Mutating a minibinder against a DUF3010 domain-containing protein

Target, a bacterial DUF3010 domain-containing protein: MKVCGVDLKGNEAVVSLLSLVDGMFHLPDCRVRRLTLADTSAKGLKSFQSTFAKLVADYKIDAVIIRQRQSKGKFAGSAIGFKLEAAIELIEGLNVVVMSPTDIKESLRRNPIAVPFSETGLKQFQETAFTSAYAWLMKNEYASQDSGEL

Starting minibinder: MPSPEETYPFPVLRHRDRAVRRRALRGLVALVREHPELRERARRLLGYASPEDAREFWRRLDA

Structure prediction before any mutation:
């Protein structure tokens, strides 16, 4: 199963592709590390959505995992970030999961990332996107082996 | 300098279920057999595995 982890920062979606097959993680060779919103107009958002959909199609991404951001309070995500989130969610036929920081943390607690991030060859700014993809893949792939008891 | 088609494989090393870890290790053995240039990377990755799992990997690879 191949997924795209997404970290929405400022006017861009930071991305990291990750696949898990038979207990092996692979980092697909992908030159795209972020997609930037050109402007906040509807045309700009449609262009962003179209570019993101092309990434999904070109790499045969099965699901997109977006790290959930708070809508209010001290640590609230930006309004632009939520527009990007909606643009991704509205891509027809795309399986999009908005994963809470609590669920990410619990998944990492149950299945720690064994290798240092430096072993991935990703850029440092991609770490949150990578971690979100990893956390979801581990939860999704092995949830039934947790006896369903949580 | 990895090529555009090079991947960065790593196994599931820290799952609580031994069967999950052993399946991942068998996958890594198969990968290194197909791609012998990955043997040094496998050695590095197994440094993050339990000693028991590391011994099982080398036993299978060198058998």
């Amino acid at each position: 199963m191949k997924v795209c982890g997404v970290d929405l920062k400022g006017n861009e979606a930071v991305v990291s592709l990750l696949s898990l097959v038979d207990g092996m993680f692979h980092l697909p060779d992908c030159r795209v590390r972020r997609l930037t919103l050109a402007d906040t107009s509807a045309k700009g958002l449609k262009s962003f959505q179209s570019t993101f959909a092309k990434l999904v199609a070109d790499y045969k991404i099965d699901a997109v995992i977006i790290r959930q951001r708070q809508s209010k309070g001290k640590f609230a995500g930006s309004a632009i970030g939520f527009k990007l989130e909606a643009a991704i969610e509205l891509i027809e036929g795309l399986n999009v999961v908005v994963m809470s920081p609590t669920d990410i943390k619990e998944s990492l607690r149950r299945n720690p990332i064994a290798v240092p991030f430096s072993e991935t060859g990703l850029k440092q700014f991609q770490e949150t996107a990578f971690t979100s993809a990893y956390a979801w893949l581990m939860k999704n792939e092995y949830a039934s082996q947790d006896s369903g008891e949580l | 300098m990895p090529s555009p088609e090079e991947t960065y494989p790593f196994p599931v090393l820290r799952h609580r279920d031994r069967a999950v870890r052993r399946r991942a290790l068998r996958g890594l053995v198969a990968l290194v057999r197909e791609h012998p240039e990955l043997r040094e990377r496998a050695r590095r990755l197994l440094g993050y595995a339990s000693p028991e799992d590391a011994r099982e990997f080398w036993r299978r690879l060198d058998a």

All structures and binding effects here are computed predictions, not measurements.

1. Arg41→Ser, in the binder's second helix, gives a large predicted loss. Arginine forms a salt bridge with target Glu119 and a hydrogen bond to its backbone, whereas the mutant cannot be placed on the target with confidence. Serine is uncharged and probably too short to replace either interaction.

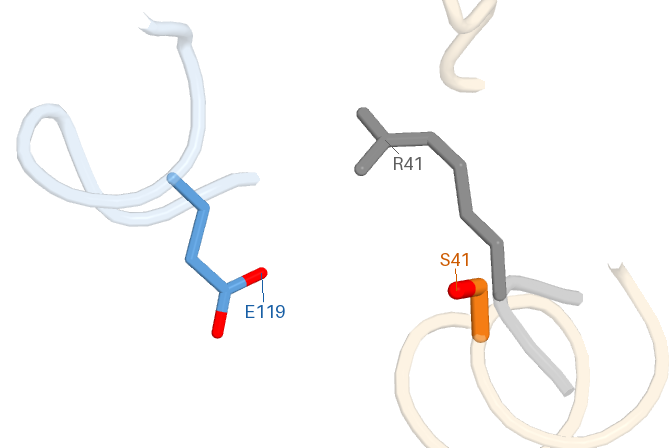
Arg41→Ser beside target Glu119, with the old side chain in gray, the new one in orange and the target in blue. Dashes in these pictures mark polar contacts in a single prediction; a bond that most other predictions lack is treated as absent in the text.

2. Pro11→Phe, in the binder's strand, underperforms the starting design in silico. Proline rests against target Met24. The mutant has no reliable binding mode to inspect, but a bulky aromatic ring may fit poorly here, or the backbone may need proline's rigidity.

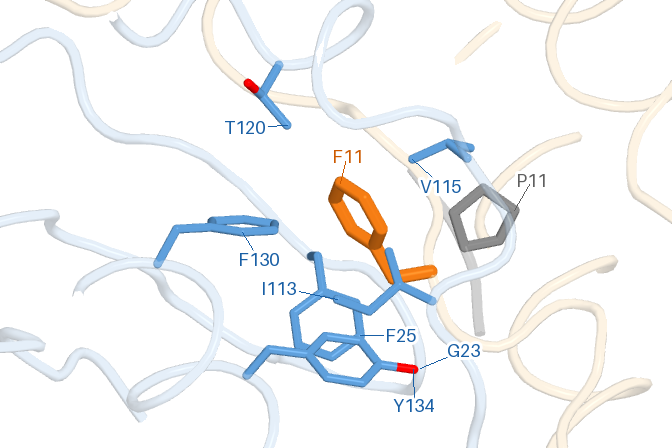
Pro11→Phe, with the mutant laid onto the earlier pose, near target Gly23, Phe25, Val115, Phe130 and Tyr134.

3. Val12→Leu, in the loop after the strand, brings a predicted loss. Valine makes a backbone hydrogen bond with target Gly23 and nestles among target Phe25, Met138 and Tyr142. With leucine, the binder's placement becomes uncertain. Both side chains are hydrophobic, so the site seems to select for valine's compact shape.

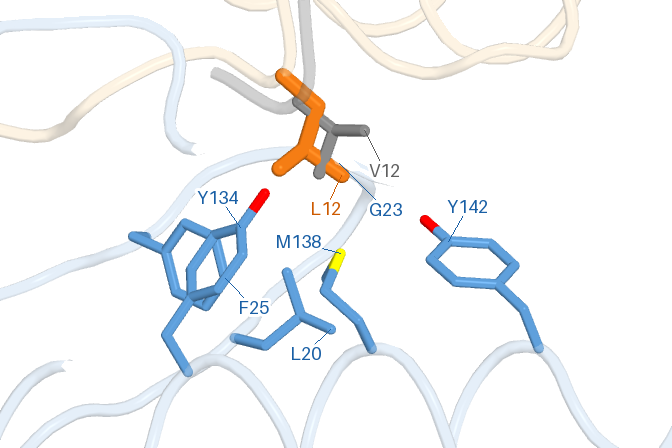
Val12→Leu among target Leu20, Gly23, Phe25, Tyr134, Met138 and Tyr142.

4. With Glu5→Asp, in the N-terminal loop, the binder underperforms in silico. Neither acid holds a steady contact with the target. Elsewhere, binder Leu13 and Leu28 lose their packing against target Ala114 and Met24, respectively, and binder Arg23 loses its salt bridge to target Asp22. Nothing at position 5 explains these distant changes.

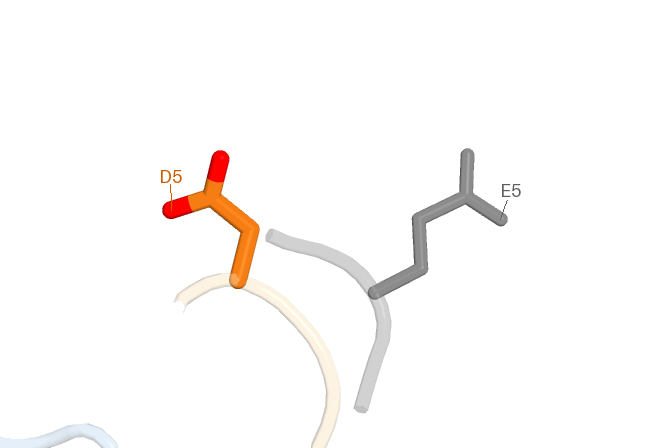
Glu5→Asp, with the old binder laid onto the new pose and no target residue close enough to draw.

5. Pro9→Tyr, in the strand, produces a large predicted gain. Proline only grazes target Met24, Phe25 and His26, while tyrosine lies against Met24 and His26. Its neighbours engage too: binder Thr7 meets target Asp29, and binder Tyr8 adds a backbone hydrogen bond with target Leu27 and a hydrogen bond to target Glu119. A longer side chain covers more surface, and removing proline may free the strand to pair better. This mutant becomes the best design so far.

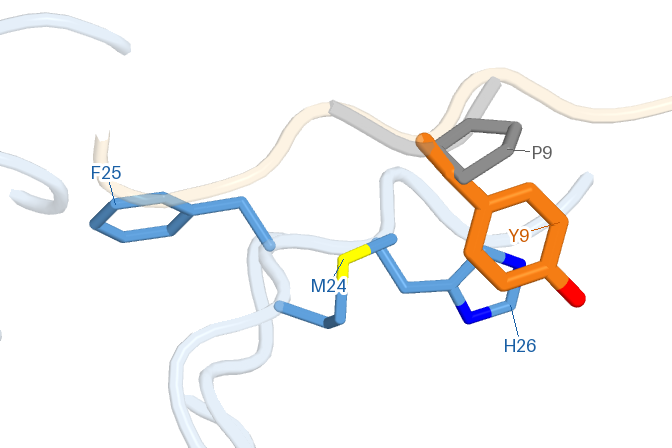
Pro9→Tyr beside target Met24, Phe25 and His26.

6. Tyr8→Phe, one step back along the strand, underperforms the best design so far in silico. Phenylalanine keeps the backbone pairing with target Leu27 and the packing against target Leu27, Glu119 and Thr120, and even adds target Val115. Lacking a hydroxyl, however, it gives up the hydrogen bond to Glu119, which is the likely cost.

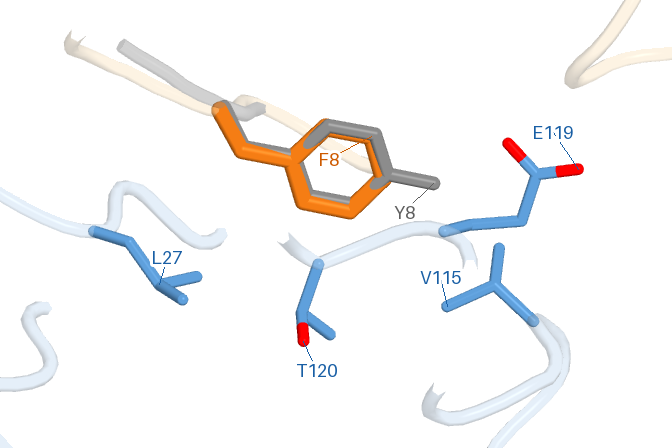
Tyr8→Phe with target Leu27, Val115, Glu119 and Thr120.

7. Tyr8→Val results in a predicted loss. Valine still pairs with the backbone of target Leu27 and touches Leu27 and Thr120, but no longer reaches target Glu119. Binder Thr7 also leaves target Asp29, and binder Arg16 nears the like charge of target Arg109. Both replacements of Tyr8 suggest that its bond to Glu119 matters.

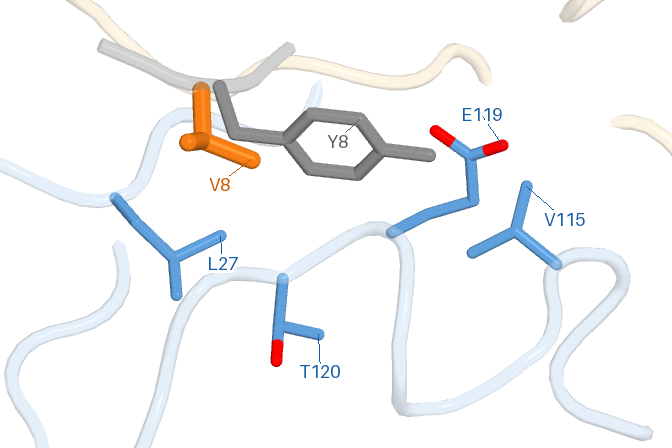
Tyr8→Val with target Leu27, Val115, Glu119 and Thr120.

8. Arg23→Val, in the first helix, leaves predicted binding about the same. In the best design so far, arginine only brushes target Asp22, and valine packs against that residue instead. A positive charge seems dispensable here despite the nearby acid. The mutation is not carried forward.

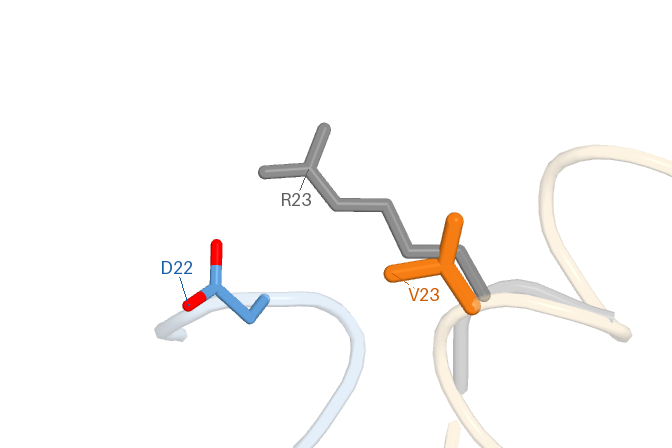
Arg23→Val beside target Asp22.

9. For Leu28→Val, further along the first helix, the outcome is a predicted loss. Both side chains touch target Met24, so the contacts alone do not explain it. The shorter valine may pack less snugly, and its branching next to the backbone generally suits a helix less well.

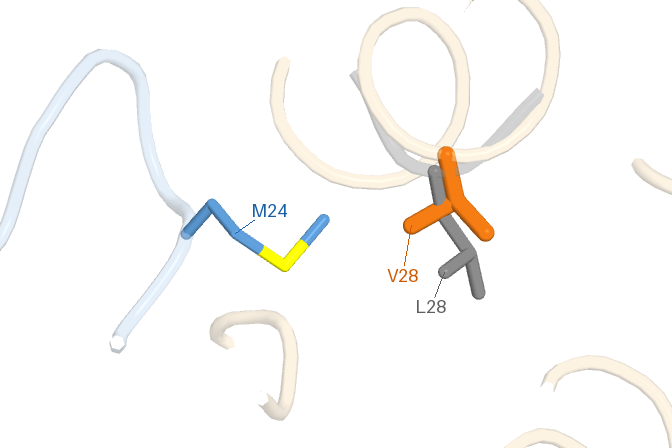
Leu28→Val beside target Met24.

10. Ala24→Gln, in the same helix, underperforms by a wide margin in silico. Alanine sits against target Gly23, and no dependable complex emerges for the mutant. Because glycine has no side chain, a helix can approach it closely, probably leaving room for a methyl group but not for glutamine.

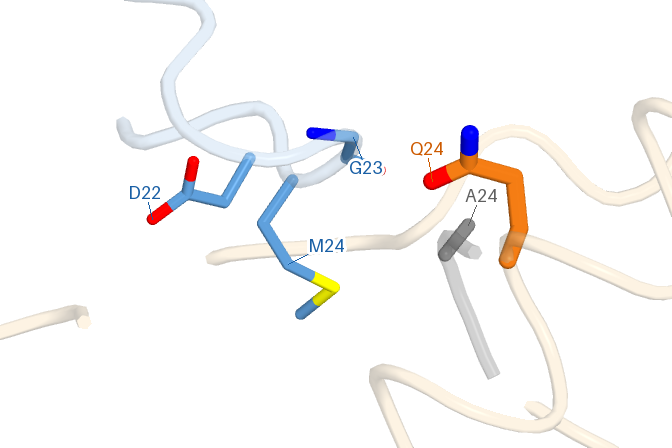
Ala24→Gln near target Asp22, Gly23 and Met24.

11. Arg44→Phe, in the second helix, leads to a predicted loss. Arginine hardly reaches target Glu119, whereas phenylalanine presses against it. Binder Tyr8 gains contact with target Val115, but binder Tyr8 and Tyr48 both lose their hydrogen bonds to Glu119, and Tyr48 stops packing against it. The nonpolar ring appears to separate the carboxylate from its polar partners.

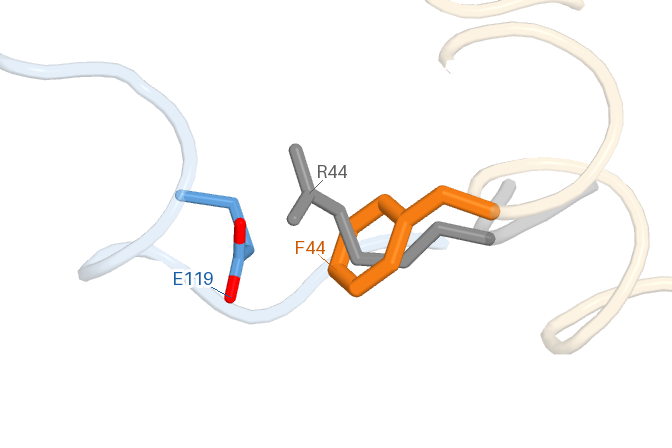
Arg44→Phe beside target Glu119.

12. Tyr9→Arg performs on a par with the best design so far in silico, and tyrosine stays. Arginine lies against target Met24 and His26 just as tyrosine does. The earlier predicted gain therefore seems not to require an aromatic ring: it may come from a long side chain, from the removal of proline, or from both.

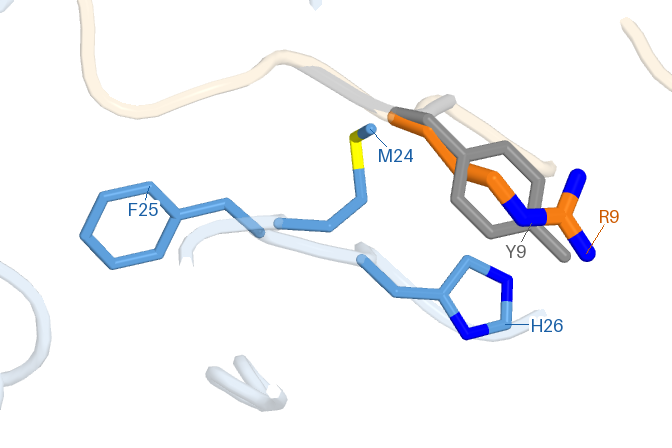
Tyr9→Arg beside target Met24, Phe25 and His26.

13. Tyr48→Val, in the second helix, causes a large predicted loss. Tyrosine spans target Ala114, Val115, Pro116 and Glu119 and hydrogen-bonds to Glu119, while valine reaches only Ala114. Binder Leu13 also loses touch with Ala114, although binder Arg23 settles against target Asp22. This stretch of the target apparently favors a broad ring with a polar tip.

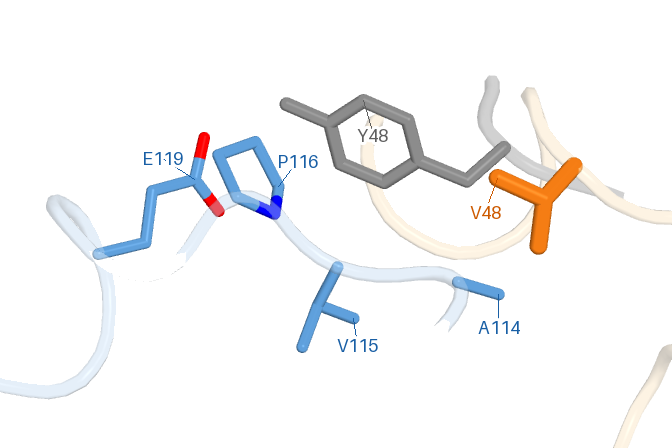
Tyr48→Val with target Ala114, Val115, Pro116 and Glu119.

14. Gly27→Ser, in the first helix, outperforms the best design so far in silico. Glycine scarcely meets target Met24. Serine packs against it and hydrogen-bonds to the backbone of target Asp22, and binder Arg23 now leans on Asp22 too. A small polar side chain plausibly fills the gap while satisfying an exposed backbone group, and replacing glycine may also steady the helix. Ser27 is carried forward with Tyr9.

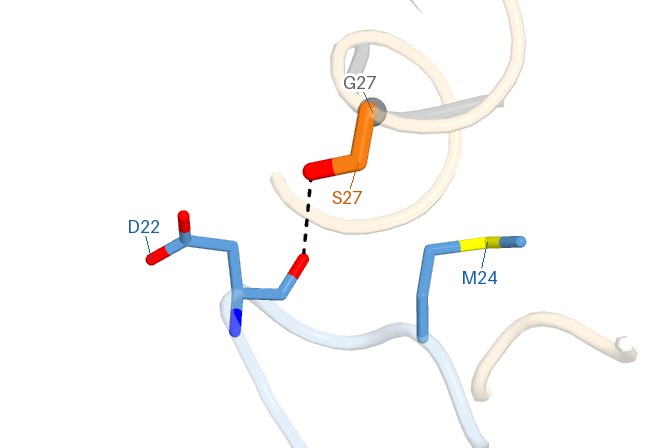
Gly27→Ser beside target Asp22 and Met24.

15. Phe10→Gly, in the strand, gives a large predicted loss. The backbone hydrogen bond with target Phe25 survives, but the ring's packing against target Phe25, Leu27, Val115, Phe130 and Tyr134 disappears. Binder Tyr8 loses its hydrogen bonds to target Leu27 and Glu119, and binder Thr7 leaves target Asp29. A new contact between binder Leu45 and target Val115 does not compensate. The ring probably anchors the strand in a hydrophobic pocket that flexible glycine cannot fill.

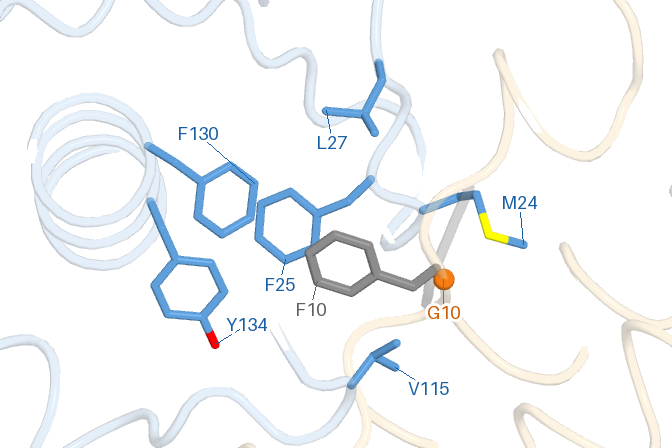
Phe10→Gly among target Met24, Phe25, Leu27, Val115, Phe130 and Tyr134.

16. Arg14→Leu, in the loop after the strand, makes little predicted difference and is not kept. Either side chain rests on target Ala114, which suggests that this contact uses hydrocarbon surface and has no need of a charge.

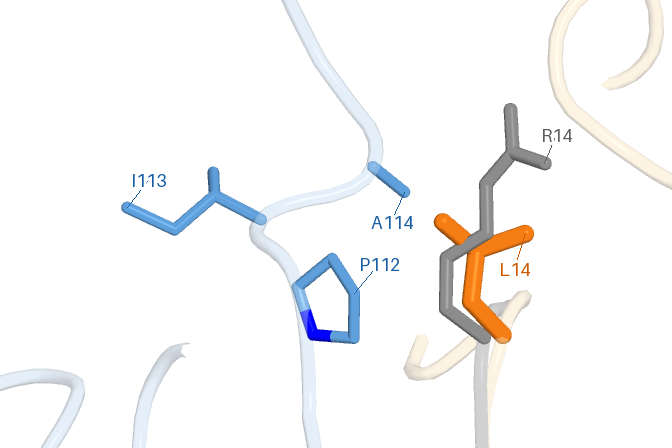
Arg14→Leu near target Pro112, Ile113 and Ala114.

17. Glu6→Asp, in the N-terminal loop, is essentially neutral in silico. Glutamate lies near the like charge of target Asp29, while the shorter aspartate has no lasting target contact. Any repulsion relieved is probably weak, as is common in a loop exposed to water. Glu6 remains.

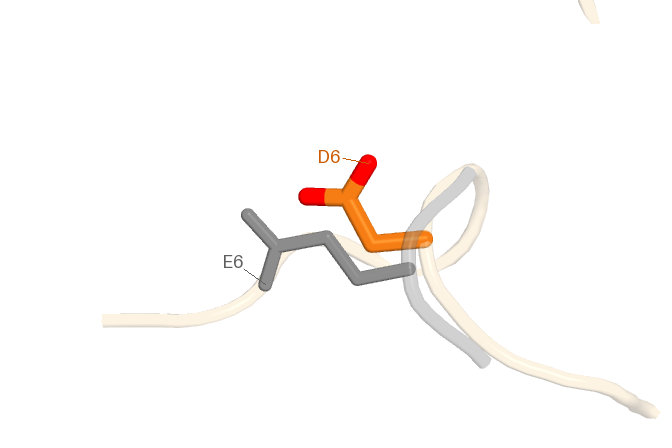
Glu6→Asp, with no target residue close enough to draw.

18. Met1→Arg yields neither a predicted gain nor a loss, so methionine stays. Neither residue engages the target steadily, consistent with a chain end that lies outside the interface.

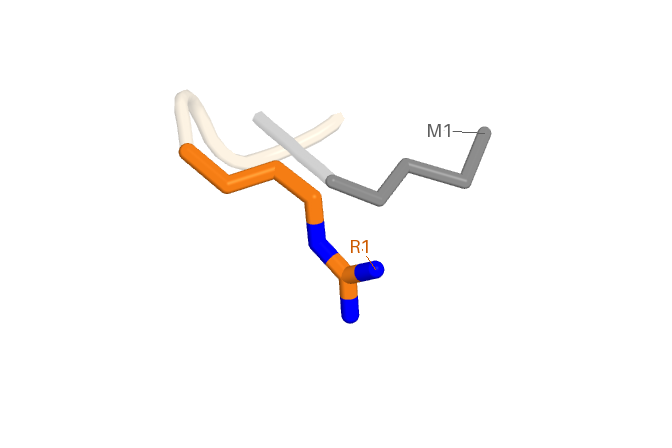
Met1→Arg, with the old binder laid onto the new pose and no target residue close enough to draw.

19. Arg16→Lys, in the loop before the first helix, roughly matches the best design so far in silico and is not adopted. Arginine hydrogen-bonds to the backbones of target Gln145 and Asp146, forms a salt bridge with Asp146 and touches target Glu149, but also sits near the like charge of target Arg110. Lysine merely skims Asp146. The lost contacts do not explain the tie; perhaps they are worth little in water, or reduced repulsion offsets them.

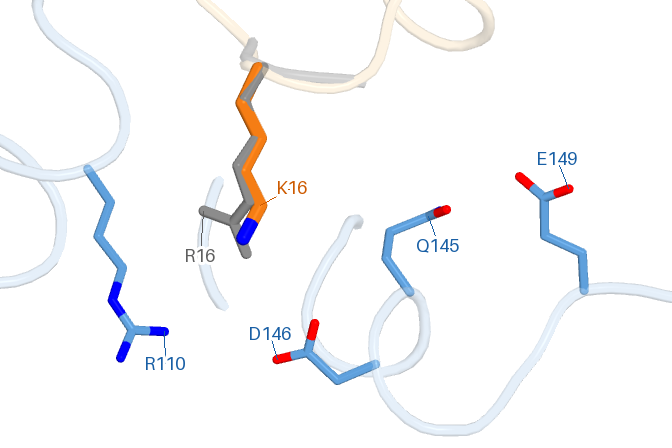
Arg16→Lys with target Arg110, Gln145, Asp146 and Glu149.

The best design overall carries Pro9→Tyr + Gly27→Ser. It shows a large predicted gain over the start and has a confidently modelled interface.

Final minibinder: MPSPEETYYFPVLRHRDRAVRRRALRSLVALVREHPELRERARRLLGYASPEDAREFWRRLDA

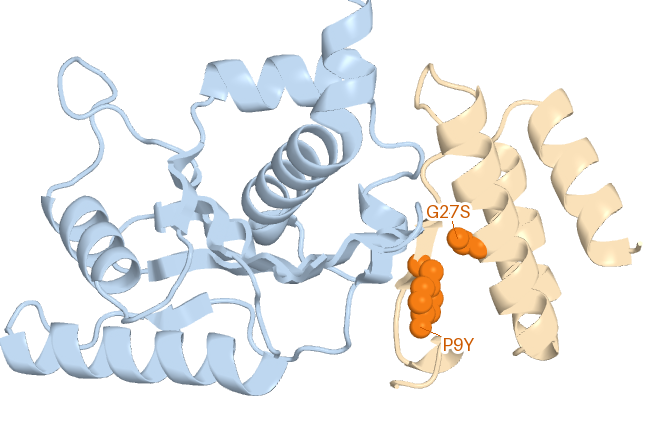
The whole final complex, with the target in pale blue, the binder in pale orange and the side chains from Pro9→Tyr + Gly27→Ser as orange spheres.

The predictions favor a binder that pairs its backbone with target Gly23, Phe25 and Leu27 and supports that pairing with well-fitted side chains. Binder Phe10 supplies a large ring for the hydrophobic pocket, while binder position 12 prefers compact valine to leucine. Position 9 does better with a long side chain, tyrosine or arginine, than with proline, yet position 11 does better with proline than with phenylalanine.

Around target Glu119, the predictions favor hydrogen-bond donors. Binder Tyr8 and Tyr48 combine that role with packing, and phenylalanine at position 8 or 44 is best avoided. Binder Arg41 is strongly preferred to serine in the starting design, although it has no steady target contact in the final model. Facing target Asp22, Gly23 and Met24, the binder's first helix fares best with small alanine at 24, a small hydrogen-bonding serine at 27 and leucine at 28.

Binder positions 1, 6, 14, 16 and 23 tolerate the replacements tried, though position 5 warns that a residue without contacts is not always free to change. Above all, the predictions favor keeping the reach of binder Phe10, Arg41 and Tyr48 and avoiding added bulk at binder Ala24.